Design review of a minibinder against a Pandoraea head-tail adaptor protein

Target, the head-tail adaptor protein from Pandoraea (possibly one domain of it): MEAIVSPAQQRVIDASITGLRSPSDRAVARGWPRAKQVAEFICRQKALAAFDGKLKGVDRVFLGTDDPNSLSLIRSDKLVGTGQARYDGGWRTFSFECLMDPKTAKVTKFLIAMQAVPSV

Starting binder: MSKMAREFSSILEKNGEDAGVSLMKLKEEFKKEIKGKTDPKELDRITKRYLKKFDKIMDDWDESVNKNNQ

All structures and binding changes here are computed predictions, not measurements.

1. E17D+V21E. Binder loop residue Glu17 lay against the like-charged target Asp66, while Val21, in the second helix, touched target Ser24 and made a backbone hydrogen bond to Asp25. Predicted binding improved, and this design became the parent. Asp17 formed a backbone hydrogen bond with Asp66, Glu21 hydrogen-bonded to Ser24, and binder Asp18 gained bonds to target Trp32 and Lys36. The richer polar network probably helped, though neither edit can be credited alone.

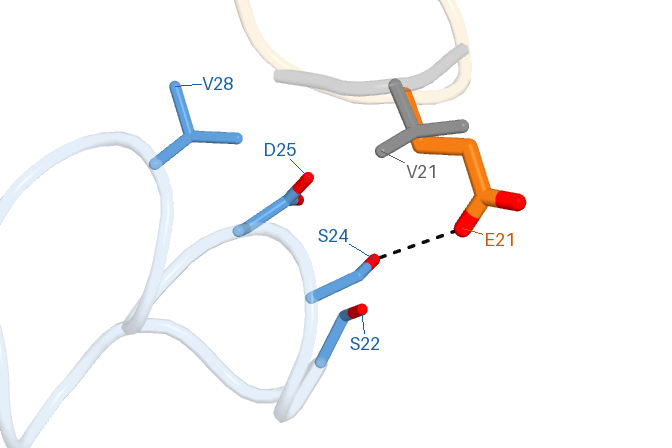
V21E beside target Ser22, Ser24, Asp25 and Val28, with the old side chain gray, the new one orange and target residues blue. Dashes in these pictures mark polar contacts in a single prediction; some don't hold up in repeat predictions, and the text doesn't count them.

2. L51E. Leu51, in the binder's third helix, only grazed target Arg86. The edit reduced predicted binding and was dropped. Glu51 found no lasting contact, so a nearby arginine was not enough to yield a salt bridge.

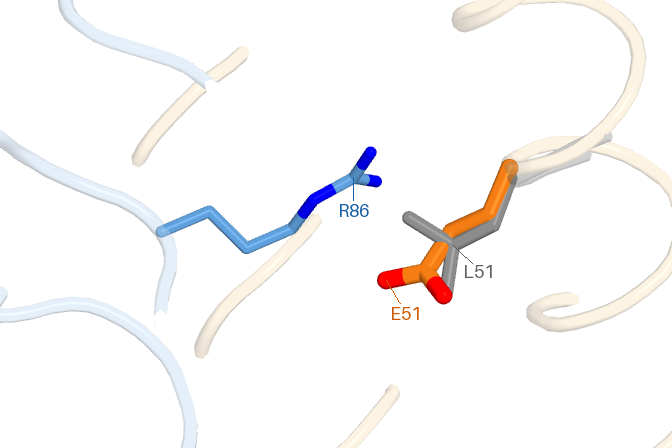
L51E with target Arg86.

3. I11A. Ile11, in the binder's first helix, rested against target Phe62, Gln84 and Trp91. Predicted binding was greatly reduced, and the parent stood. Ala11 reached only Trp91, and binder Gly16 and Asp17 lost their backbone bonds to target Asp66. A methyl group was probably too small to fill this largely aromatic patch.

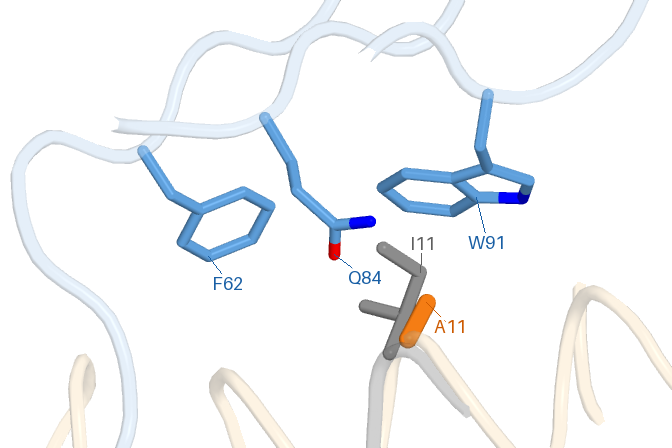
I11A with target Phe62, Gln84 and Trp91.

4. D18P+L23A. Binder loop residue Asp18 made backbone hydrogen bonds to target Trp32, Lys36 and Asp66 and a salt bridge with Lys36; Leu23, in the second helix, brushed target Phe62. The pair sharply reduced predicted binding and was discarded. Pro18 merely skimmed Trp32 and Phe62, and Ala23 made no stable contact. Proline lacks both a charge and a backbone NH, which could explain the loss, but the edits were not separated.

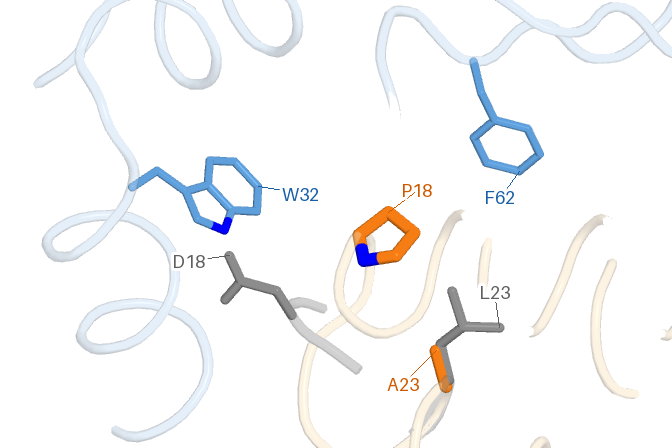
D18P+L23A with target Trp32 and Phe62, the old binder laid onto the new pose.

5. N69L. Asn69, near the binder's C-terminus, lightly touched target Val12, Ser16, Phe41 and Gln45. Predicted binding was reduced, so Asn69 stayed. Leucine made the same faint contacts, while distant binder Gly16 and Asp17 lost their bonds to target Asp66. The local contacts did not explain the result.

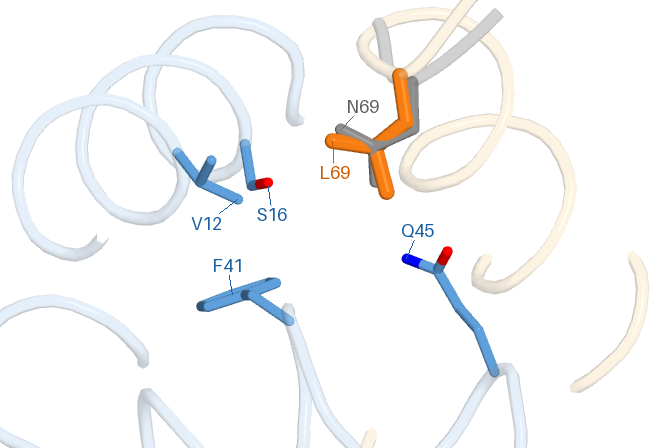
N69L with target Val12, Ser16, Phe41 and Gln45.

6. A19L. Ala19, in the binder loop, sat at the edge of target Val28 and Trp32. Leucine here reduced predicted binding and was not kept. It pressed against target Trp32 and Phe62, but binder Gly16, Asp18 and Glu21 each lost a backbone bond to the target. The added bulk may have displaced the loop.

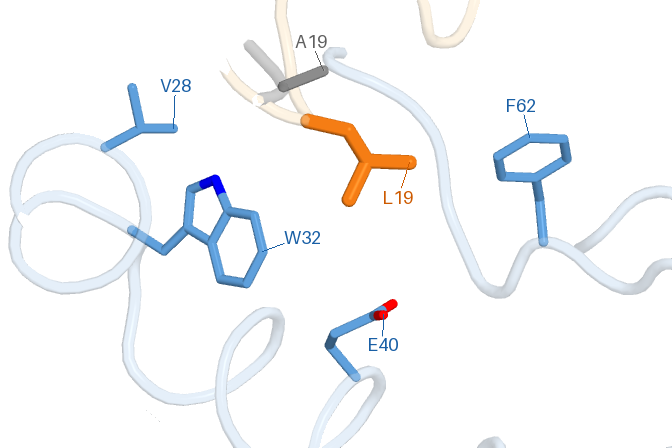
A19L with target Val28, Trp32, Glu40 and Phe62.

7. D55H. Asp55, in the binder's third helix, formed salt bridges with target Arg60 and Arg86 and a backbone hydrogen bond to Arg60. A large reduction in predicted binding followed, leaving the parent in place. His55 still hydrogen-bonded to Arg60, but both salt bridges were gone, suggesting that this arginine pair needs a negative charge.

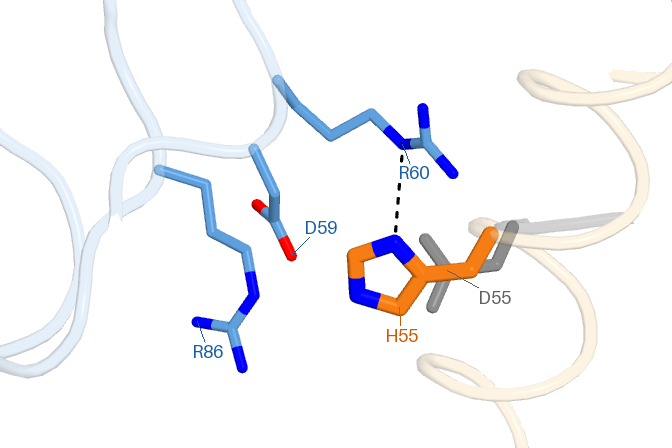
D55H with target Asp59, Arg60 and Arg86.

8. E13D. Glu13, in the binder's first helix, had only marginal contact with target Asp66. Predicted binding was essentially unchanged, and the edit was not adopted. Asp13 was equally peripheral, so shortening the acid apparently mattered little.

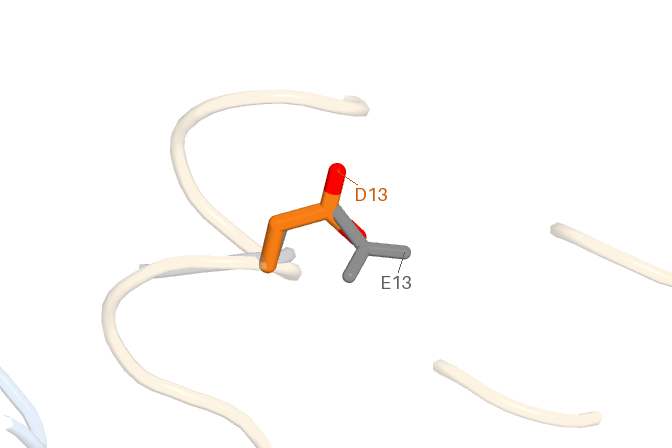
E13D, with no target residue close enough to be drawn.

9. W61L+D62N. In the binder's third helix, Trp61 lay against target Leu20, Asp25, Trp32, Glu40 and Phe41 and hydrogen-bonded to Glu40. Binder Asp62, also near Glu40, formed salt bridges with target Arg44 and Arg60. Together the edits greatly reduced predicted binding and were rejected. Leu61 touched only Leu20, and Asn62 had just a hydrogen bond to Arg44. Lost ring packing, lost charge or both could have been responsible.

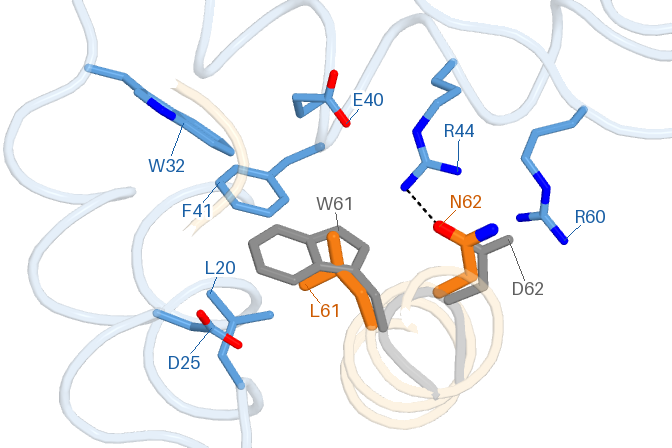
W61L+D62N with target Leu20, Asp25, Trp32, Glu40, Phe41, Arg44 and Arg60.

10. D62E. Binder Asp62 again started out bridging target Arg44 and Arg60. With glutamate, predicted binding was reduced, and the parent was retained. Both salt bridges survived, but binder Asp17 and Asp18 lost hydrogen bonds to target Asp66 and Trp32, respectively. Charge alone seemed insufficient; the longer side chain may have shifted the binder's seating.

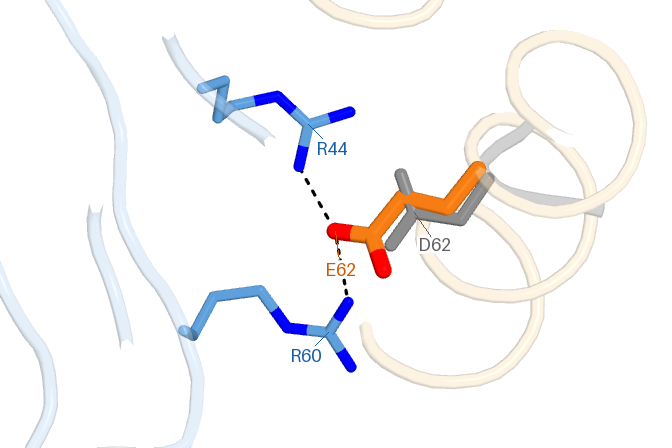
D62E with target Arg44 and Arg60.

11. S10I. Ser10, in the binder's first helix, had no persistent contact with the target. The edit improved predicted binding and was carried into the new parent. Ile10 met the target's C-terminal Val120, and binder Lys3 and Glu7 gained hydrogen bonds to the backbones of target Gly89 and Trp91. The added hydrophobic contact probably helped settle this helix.

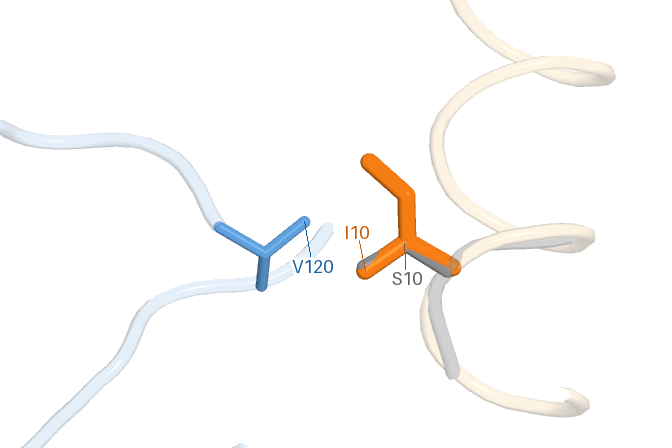
S10I with target Val120.

12. K14Q. Lys14, late in the binder's first helix, lay along target Thr65 and Gln84 and shared a backbone-to-backbone hydrogen bond with Asp66. Predicted binding was reduced, so lysine remained. Gln14 preserved the Thr65 and Asp66 contacts and hydrogen-bonded to Gln84. The contacts gave no clear cause, though losing a positive charge near Asp66 may have mattered.

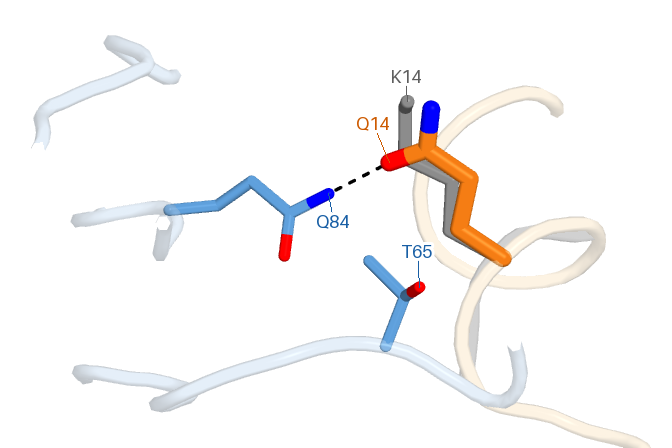
K14Q with target Thr65 and Gln84.

13. N68L. Asn68, at the end of the binder's third helix, made no consistent target contact in this parent. The substitution reduced predicted binding and was set aside. Leu68 nestled against target Ala15, Ser16 and Gly19, but binder Lys3, Glu7 and Gly16 lost their hydrogen bonds to the target. Local packing apparently came at the expense of the fit elsewhere.

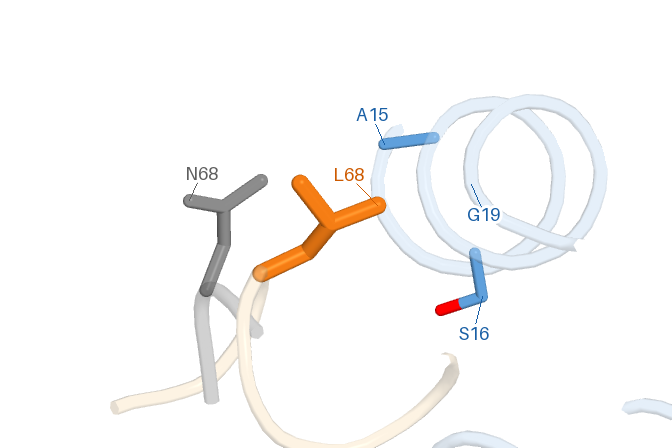
N68L with target Ala15, Ser16 and Gly19.

14. G20S. Gly20, just before the binder's second helix, made glancing contact with target Asp25 and Val28. Predicted binding improved, and Ser20 joined the parent. Serine only brushed Asp25, so the contacts did not account for the gain. It may have restrained the loop or capped the helix.

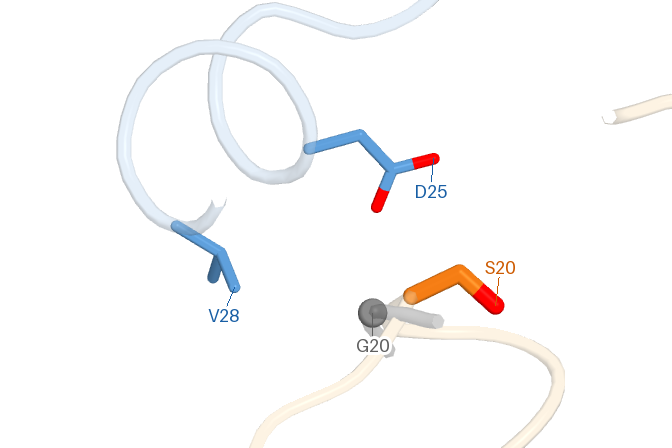
G20S with target Asp25 and Val28.

15. I10S. Binder Ile10, which sat against target Val120, was returned to serine. The reversal reduced predicted binding, and isoleucine was kept. Ser10 lost Val120, while binder Glu7 lost its bond to target Trp91, and binder Lys14 and Asn15 lost hold of target Gln84. This supported the inference that Ile10 steadies the first helix.

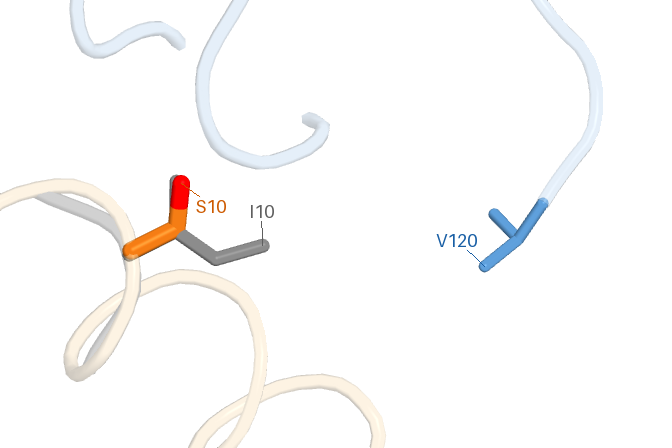
I10S with target Val120.

16. D17N. Binder loop residue Asp17 made a backbone hydrogen bond to target Asp66, close to its like charge. Predicted binding was about the same, and the parent stayed. Asn17 removed the charge pairing and added a hydrogen bond to Asp66, but binder Asp18 lost its salt bridge with target Lys36. Gains and losses may have cancelled.

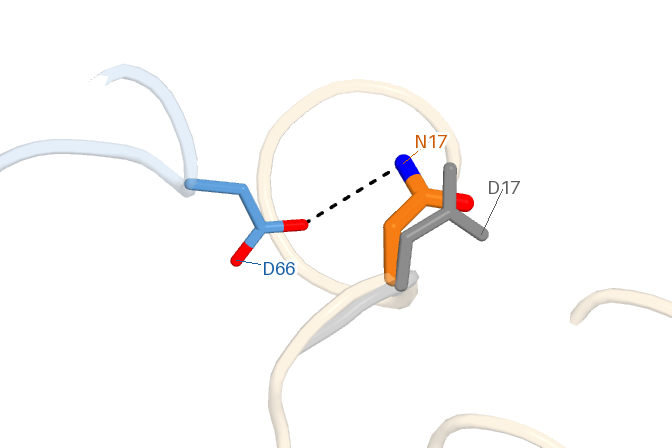
D17N with target Asp66.

17. D17S. The edit again replaced binder Asp17, with its backbone bond to target Asp66. It left predicted binding effectively unchanged and was not taken forward. Ser17 retained that bond, as aspartate and asparagine had, suggesting that the backbone mattered more here than the side chain's charge.

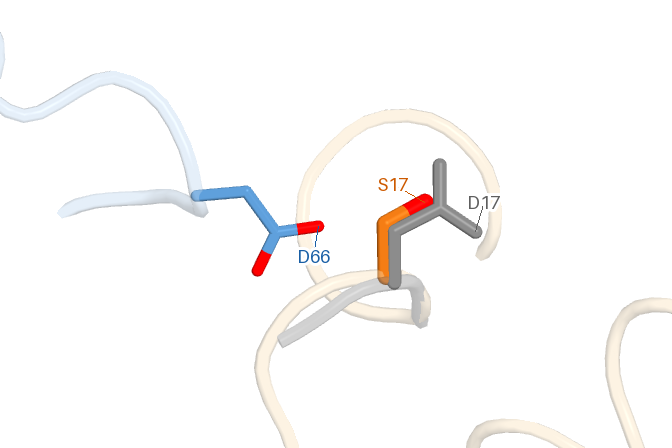
D17S with target Asp66.

The best design came from step 14 and carried S10I+E17D+G20S+V21E. Its predicted binding was greatly improved over the start, and its interface was modelled with confidence.

Final binder: MSKMAREFSIILEKNGDDASESLMKLKEEFKKEIKGKTDPKELDRITKRYLKKFDKIMDDWDESVNKNNQ

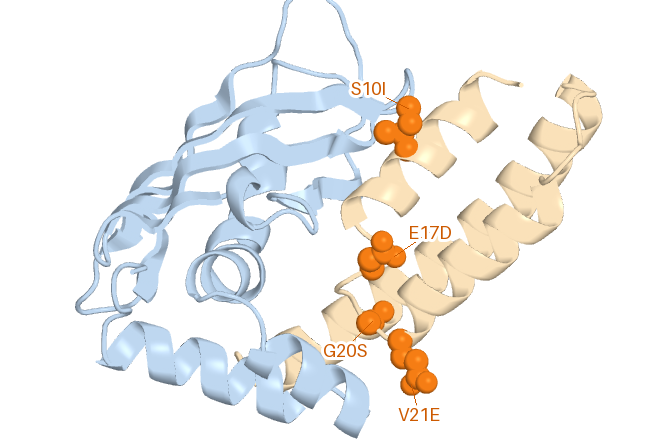
The final complex, with the target pale blue, the binder pale orange and side chains that differ from the start as orange spheres.

The predictions favored substantial hydrophobic side chains on the binder's first helix: Ile11 against target Phe62, Gln84 and Trp91, and Ile10 against target Val120, with lysine preferred to glutamine at position 14. Binder Phe54 and Met58 also covered target Arg60 and Phe62, but were never varied.

On the third helix, they favored acids facing the target's arginines: Asp55 for Arg60 and Arg86, and aspartate over glutamate at position 62 for Arg44 and Arg60. Binder Asp59, which also paired with Arg60, went untested. Trp61 spanned target Leu20, Trp32, Glu40 and Phe41 and appeared worth keeping, although it was only changed alongside Asp62.

In and beside the binder loop, the favored arrangement preserved backbone hydrogen bonds to target Asp66, Trp32 and Lys36, with Asp18, a small residue at 19, Ser20 and Glu21; the evidence for Asp18 and Glu21 came only from paired edits. Position 17 accepted aspartate, asparagine or serine. The predictions argued against shrinking Ile11, removing the charge at 55, placing glutamate at 51, or adding leucine at 19, 68 or 69, each of those leucines having coincided with lost hydrogen bonds elsewhere.